Biochemist: The target is a UspA domain-containing protein from Halobacteria: MTRVLVPIDGSSQSTDALEEAFDLFPDAEIHVLHVIQVTRVPSDPEMTPYEYAKKKGQAFLEDAATTADTHDREIKTALIEGHSARTILRYIDEHDIDHVVMGSTGRSGMSRVLLGSVAEAVTRRSPVSVTIVR

The starting nanobody, numbered sequentially along its chain, is: QVQLQESGGGLVQAGGSLRLSCAASGNINIFNGMGWYRQAPGKERELVAGITSSGITNYADSVKGRFTISRDNAKNTVYLQMNSLKPEDTAVYYCAVRQVSLIPGSGPIYYWGQGTQVTVSS

Predicted structure:
């Protein structure tokens, strides 16, 4: 069974990547990963920065699950704290991922940047094929 | 544990309307999916409609334009307004809560209600 990884971050580009993965790999086991980054979360006096980032990541994965249901697809999910590119690369190895589908940029979506730093690092270092969705 | 309590089923004439509701209680993530599935005799359970805490919705093609899903996050309650009912809509309707598992690489966890019968007569 082909296993495809789709990293997401709540951006429209990561949602587009997920939908493209369903189209490109109609029979694959789809894994949707969000990497928790606590260093830049907003202050919330009622919860820790980690707790806030974790709950936000849960919401991103729930939205991904609903997107998958719209396409009559099942997904596997993962919510992992760490450095984005490093965590993605470790997941590829640990879960026997055969292909990565990801957006060209993340939440920053800077218009002058053709390929975000996470996508660049994953593309450069991935042991498997990577499809970049614009 | 998550407990689901459905209400609003019953018998209705074709063309009529029903409103289902389902209250969820227990250890529920703030961000979750809620929805309605149905199972007619001799058929597999199928998705009818779903909605996330953020309001993202989906519908089966067979009910689009006739059914509307909504939720009250403060009450952890999901509603299904069913209009223009047809005999083909006759089924047991199940409320569900979907929660993303914290175990990496696993599928979402579903919690199910006991079901409520909807019967549409001609």
């Amino acid at each position: 069974m082909t296993r495809v990884l789709v990293p997401i971050d709540g951006s429209s580009q990561s949602t587009d990547a997920l939908e493209e993965a369903f189209d490109l790999f109609p029979d694959a086991e789809i894994h949707v990963l969000h990497v928790i980054q606590v260093t830049r979360v907003p202050s919330d006096p009622e919860m820790t920065p980690y707790e806030y980032a974790k709950k936000k990541g849960q919401a991103f994965l729930e939205d991904a699950a609903t997107t998958a249901d719209t396409h009559d697809r099942e997904i596997k999910t993962a919510l992992i704290e760490g450095h984005s590119a490093r965590t993605i690369l470790r997941y590829i190895d640990e879960h026997d991922i055969d292909h990565v589908v990801m957006g060209s940029t993340g939440r920053s979506g800077m218009s002058r940047v053709l390929l975000g730093s996470v996508a660049e690092a994953v593309t450069r270092r991935s042991p498997v094929s990577v499809t970049i969705v614009r | 544990q998550v407990q689901l309590q459905e209400s609003g089923g019953g018998l209705v004439q074709a063309g009529g309307s029903l409103r289902l509701s389902c209250a969820a209680s227990g250890n529920i993530n703030i961000f979750n999916g809620m929805g309605w599935y149905r199972q007619a005799p001799g058929k597999e359970r199928e998705l009818v409609a779903g909605i996330t805490s953020s309001g993202i919705t989906n519908y089966a093609d067979s009910v689009k334009g006739r059914f509307t899903i909504s939720r009250d996050n403060a009450k952890n309650t999901v509603y299904l307004q069913m209009n223009s009912l047809k005999p083909e809509d006759t089924a047991v309707y199940y409320c569900a809560v979907r929660q993303v598992s914290l175990i990496p690489g696993s599928g979402p966890i579903y919690y199910w209600g006991q079901g409520t019968q909807v019967t549409v007569s001609s």

Structural biologist: Nothing here is measured; every structure and every effect on binding is a computed prediction.

Biochemist: Hypothetically, would swapping the binder's phenylalanine 31 to tryptophan and arginine 98 to threonine make binding worse or better?

Structural biologist: Far worse, by prediction, with no reliable placement on the target. In the parent sequence, Phe31 in CDR1 rests on the target's Lys55 and Ala59, while Arg98 in CDR3 forms salt bridges with its Glu62 and Asp69. Threonine is short and uncharged, so losing those bridges is a plausible cause, though the swaps can't be separated.

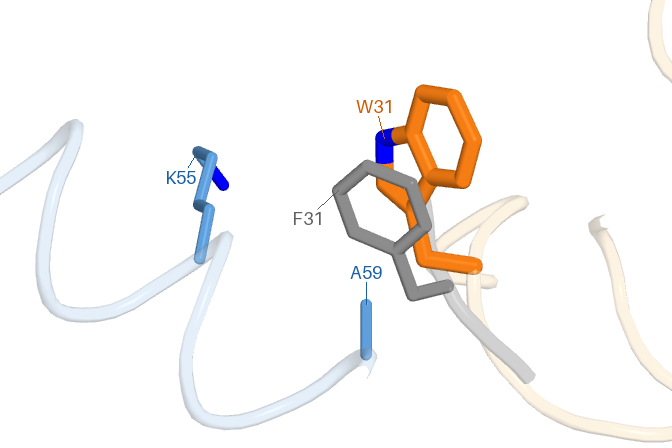
Phenylalanine 31 to tryptophan, overlaid on the parent pose near Lys55 and Ala59, with the old side chain gray, the new one orange and target residues blue. In every panel, a dashed line is a polar contact in that particular model; the discussion ignores those that don't recur across predictions.

Biochemist: Is a candidate with valine 100 to tryptophan and glycine 105 to tryptophan worth synthesizing for tighter binding?

Structural biologist: No, it is predicted to bind much worse, and its pose is uncertain. In the parent's CDR3, Val100 nestles against the target's Leu61, Glu62 and Thr77, and Gly105 hydrogen-bonds to Thr77, backbone to backbone. Large rings may crowd either spot.

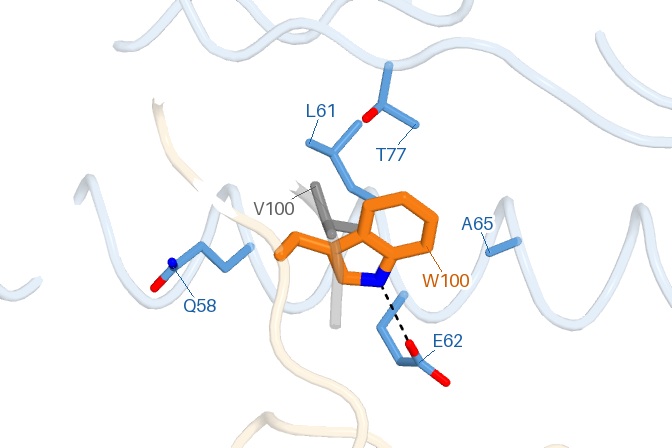
Valine 100 to tryptophan, beside the target's Leu61, Glu62 and Thr77.

Biochemist: Does binding rise after arginine 98 to tyrosine with proline 104 to isoleucine?

Structural biologist: No, predicted binding falls sharply, leaving no trustworthy pose. Tyrosine cannot supply arginine's positive charge, and isoleucine gives up the rigidity of Pro104, which lies against the target's Ile80. Either could be responsible.

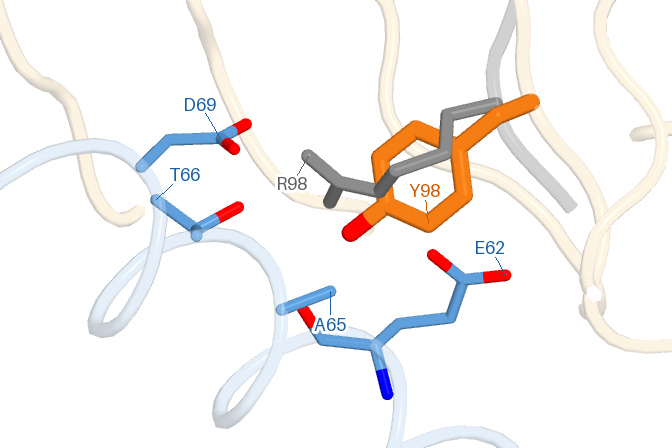
Arginine 98 to tyrosine, overlaid on the parent pose near the target's Glu62 and Asp69.

Biochemist: Quick check on serine 54 to threonine: gain, loss, or wash?

Structural biologist: A predicted loss. Ser54 in CDR2 hydrogen-bonds to the target's Asp63, whereas threonine makes no stable contact. The binder's Thr52 also loses its bond to Asp63, and its Asn58 comes off the target's Thr66. The extra methyl group may unsettle the loop.

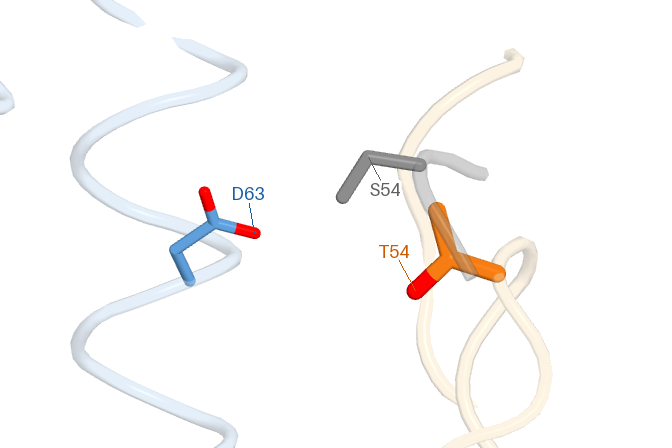
Serine 54 to threonine, beside the target's Asp63.

Biochemist: Would proline 104 to tryptophan plus glycine 107 to methionine make things worse or better?

Structural biologist: Much worse in the prediction, with no dependable docking. The parent's Gly107 only grazes the target's Ile75 and Lys76. Replacing Pro104 may reshape CDR3 where it pairs with the target's strand, but methionine's part is unresolved.

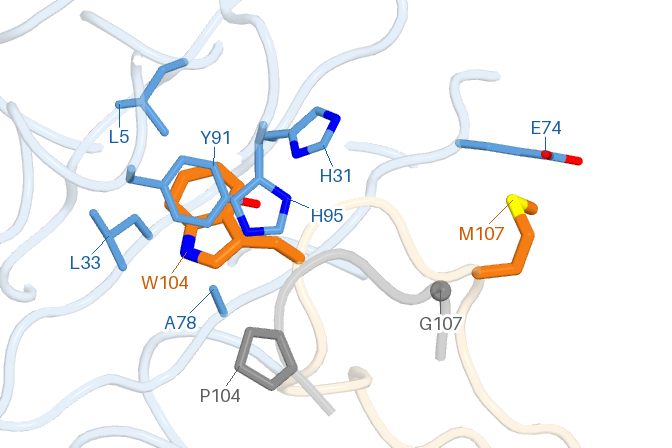
Proline 104 to tryptophan and glycine 107 to methionine, overlaid on the parent pose near the target's Glu74, Ala78 and Tyr91.

Biochemist: Is phenylalanine 31 to leucine with serine 54 to glycine worth making?

Structural biologist: No, expect far weaker binding; the pose is unsettled. Leucine offers less surface to the target's Lys55 and Ala59, and glycine removes the hydroxyl that bonds to its Asp63. Their separate costs are unknown.

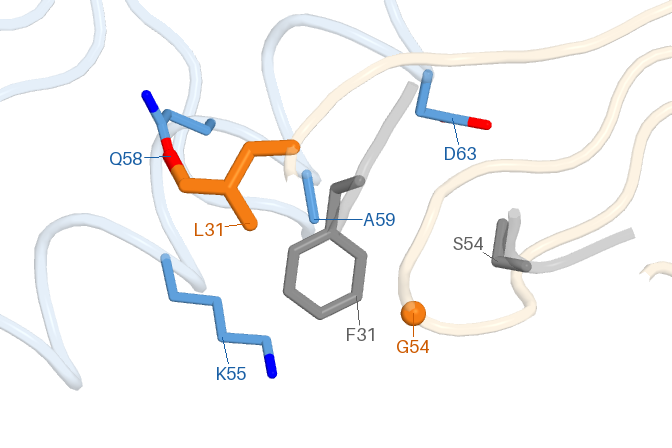
Phenylalanine 31 to leucine and serine 54 to glycine, near the target's Lys55, Ala59 and Asp63.

Biochemist: Does binding rise with phenylalanine 31 to tryptophan and proline 104 to tryptophan together?

Structural biologist: No, it is predicted to fall. The parent's contacts with the target's Lys55, Ala59 and Ile80 give way to an uncertain arrangement. Added bulk may fit poorly, though I can't say at which position.

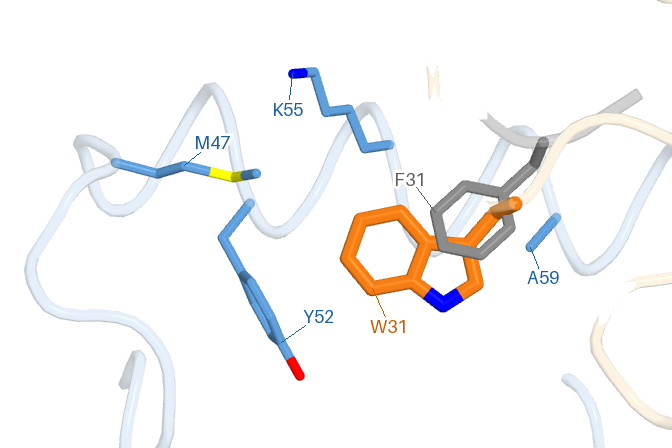
Phenylalanine 31 to tryptophan, near the target's Tyr52, Lys55 and Ala59.

Biochemist: Asparagine 58 to arginine with tyrosine 110 to glutamine: gain, loss, or wash?

Structural biologist: A large predicted loss, without a credible pose. The parent's Asn58 in CDR2 sits against the target's Thr66 and Thr70, and its Tyr110 in CDR3 brushes Asp69. Arginine may be too long there, or the tyrosine ring may matter more than its light contact suggests.

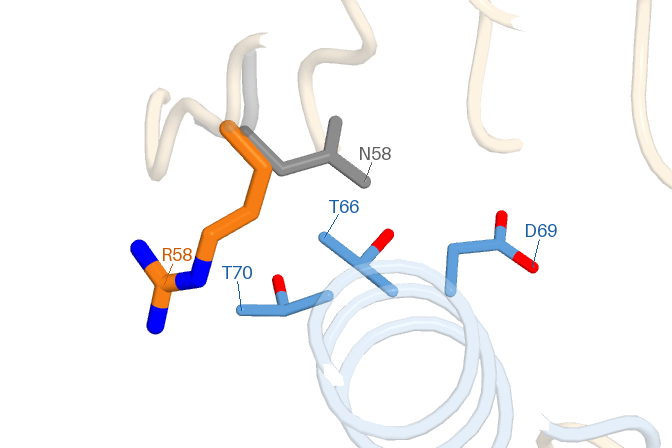
Asparagine 58 to arginine, overlaid on the parent pose near the target's Thr66, Asp69 and Thr70.

Biochemist: Hypothetically, is the binder worse or better with asparagine 29 to threonine?

Structural biologist: Worse, as modelled, and its placement becomes doubtful. Asn29 in CDR1 hardly reaches the target's Gln58, so the contacts don't explain this one.

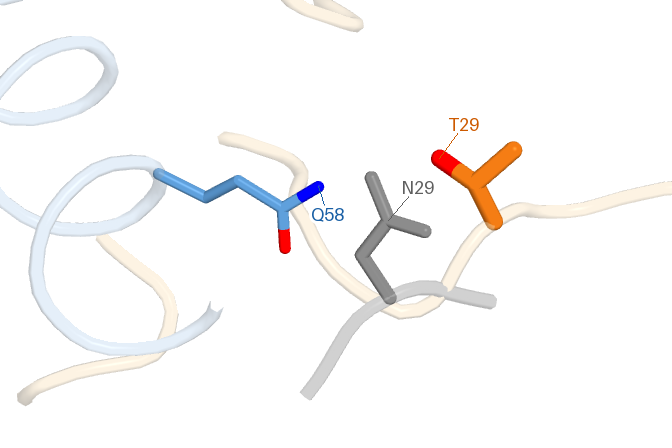
Asparagine 29 to threonine, beside the target's Gln58.

Biochemist: Would glycine 105 to histidine be worth synthesizing?

Structural biologist: No, predicted binding is much poorer, with no convincing pose. This lone swap shows that position 105 is sensitive. Its backbone bond to the target's Thr77 may need glycine's small size or flexibility, which would also fit the tryptophan result there.

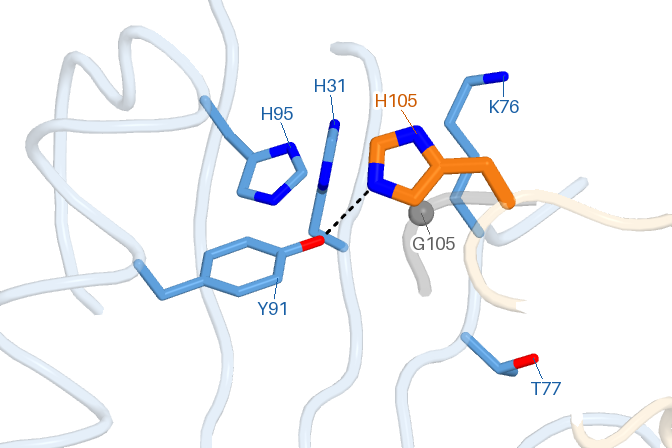
Glycine 105 to histidine, near the target's Lys76, Thr77 and His95.

Biochemist: Does binding go up after asparagine 58 to glycine and arginine 98 to glutamine?

Structural biologist: No, computed binding drops steeply and the docking is unreliable. Glycine removes the side chain touching the target's Thr66 and Thr70. Glutamine can hydrogen-bond but cannot form salt bridges with Glu62 and Asp69. Every Arg98 replacement so far fares badly, although always alongside another swap.

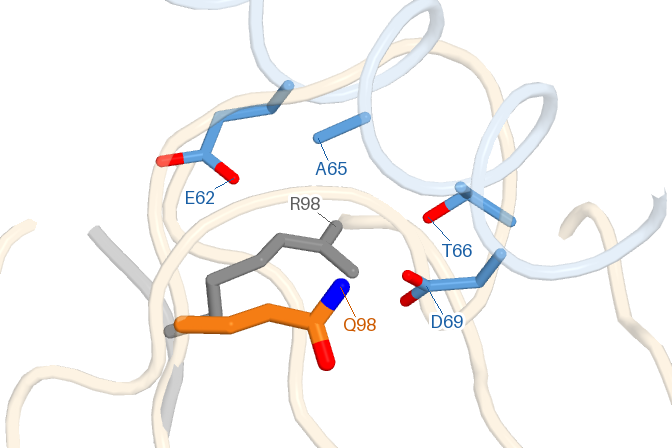
Arginine 98 to glutamine, overlaid on the parent pose near the target's Glu62, Thr66 and Asp69.

Biochemist: Quick check on serine 54 to threonine with glycine 107 to phenylalanine: gain, loss, or wash?

Structural biologist: A predicted gain, and both swaps enter the parent sequence. Where glycine made only glancing contact, Phe107 lies across the target's Glu74, Ile75 and Lys76. Thr54 gives up serine's hydrogen bond and just skims Asp63. Since that swap alone is unfavorable, the ring's added packing probably supplies the gain.

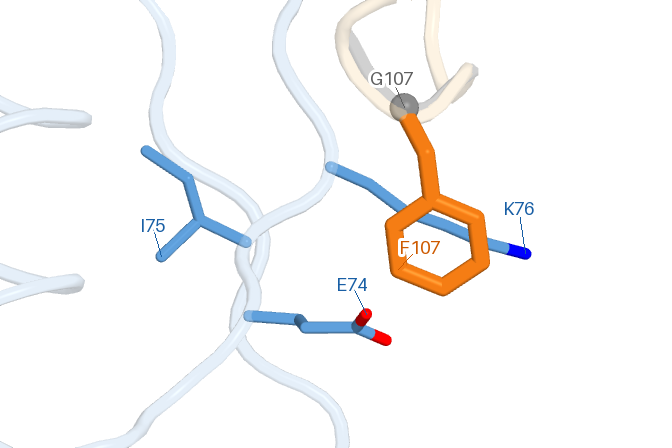
Glycine 107 to phenylalanine, beside the target's Glu74, Ile75 and Lys76.

Biochemist: Would isoleucine 56 to phenylalanine make this parent worse or better?

Structural biologist: Better, by prediction, so it is carried forward. Ile56 in CDR2 touches the target's Asp63; the broader ring covers Thr66 too, while the binder's Asn58 loses that contact. The binder's Tyr37 and Tyr110 now press on Asp69, and its Thr52 on Glu62, suggesting a closer fit along the helix.

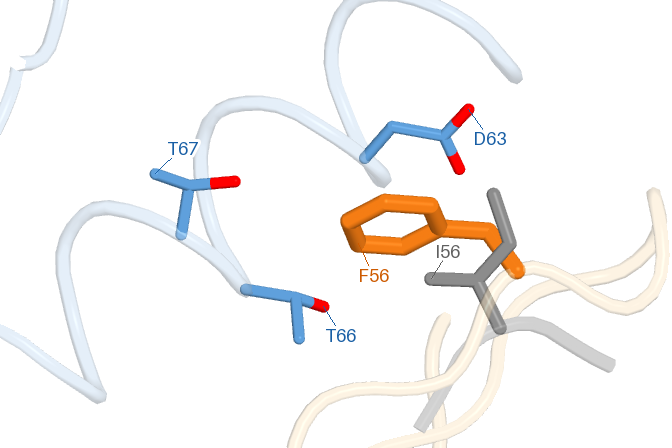
Isoleucine 56 to phenylalanine, beside the target's Asp63, Thr66 and Thr67.

Biochemist: Is phenylalanine 31 to asparagine worth making for tighter binding?

Structural biologist: Yes, likely: predicted binding improves, and this becomes the parent sequence. Phe31 by now rests only on the target's Lys55. Asn31 hydrogen-bonds to that residue's backbone and packs against Gln58 and Ala59. A compact amide seems to suit this stretch of helix, even though the binder's Tyr37 stops packing against Asp69, and its Leu102 against Lys54.

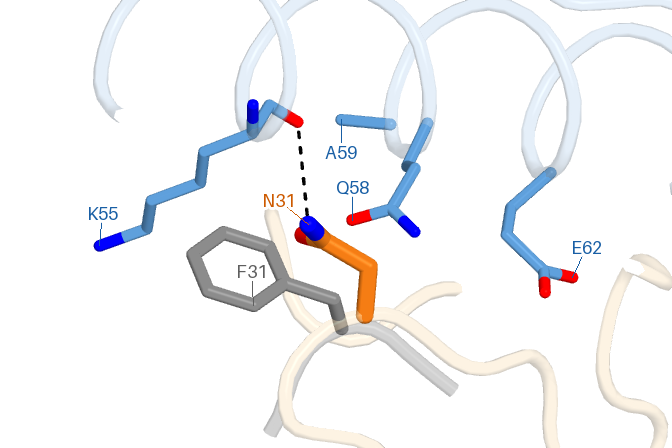
Phenylalanine 31 to asparagine, beside the target's Lys55, Gln58 and Ala59.

Biochemist: Does binding rise after tyrosine 110 to lysine?

Structural biologist: No, it falls heavily in the prediction, and the pose becomes unreliable, so the parent stands. Tyr110 now hydrogen-bonds to the target's Asp69. Lysine might seem a natural partner for that acid, but Arg98 already engages it, and a flexible chain may not replace a ring that holds its hydroxyl in place.

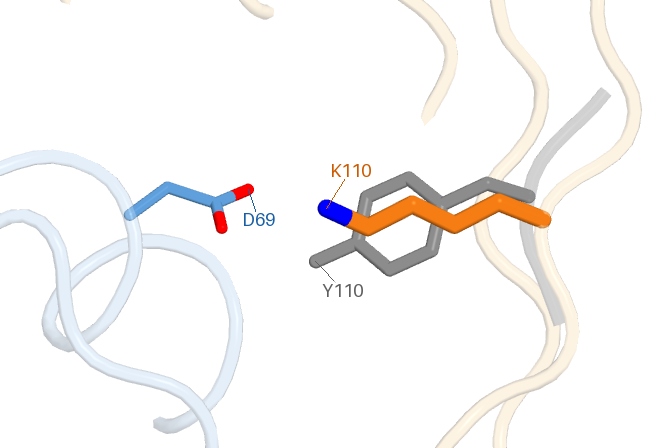
Tyrosine 110 to lysine, beside the target's Asp69.

Biochemist: Which candidate is best overall?

Structural biologist: The one carrying Asn31, Thr54, Phe56 and Phe107. It is predicted to bind far better than the start, with a confidently modelled interface: QVQLQESGGGLVQAGGSLRLSCAASGNININNGMGWYRQAPGKERELVAGITSTGFTNYADSVKGRFTISRDNAKNTVYLQMNSLKPEDTAVYYCAVRQVSLIPGSFPIYYWGQGTQVTVSS

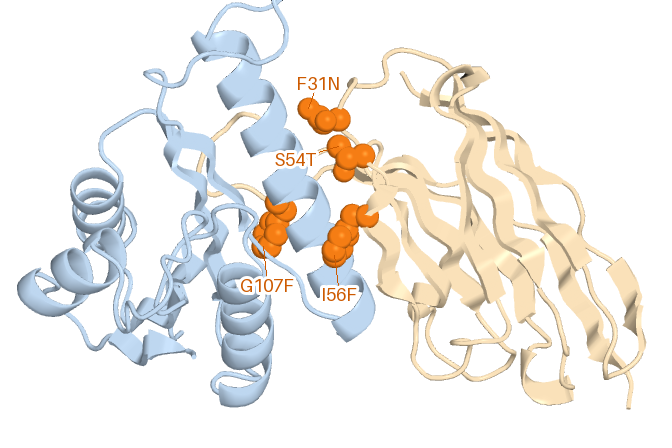
The final complex, with the target pale blue, the binder pale orange and the side chains that differ from the start as orange spheres.

Biochemist: What does this target want from a binder?

Structural biologist: The predictions favor gripping its helix and the neighboring strand together. On the helix, the binder's Arg98 supplies positive charge to Glu62 and Asp69, with Tyr37 and Tyr110 also hydrogen-bonding to Asp69. Small polar side chains provide further bonds: the binder's Asn31 to the Lys55 backbone, Thr52 to Asp63, and Asn58 to Thr70. Its compact Val100 fits against the target's Leu61 and Glu62.

Along the strand, they favor keeping the binder's Pro104 against Ala78 and Ile80, and its Gly105 and Ser106 paired with the Thr77 backbone. Phenylalanine suits binder position 56, over Asp63 and Thr66, and apparently 107, over Glu74 to Lys76.

They argue against a bulky residue at binder position 105, lysine at 110, threonine at 29, and threonine at 54 on its own. Replacing Arg98, Asn58 or Pro104, or enlarging Val100, also looks risky, though that evidence comes only from paired swaps.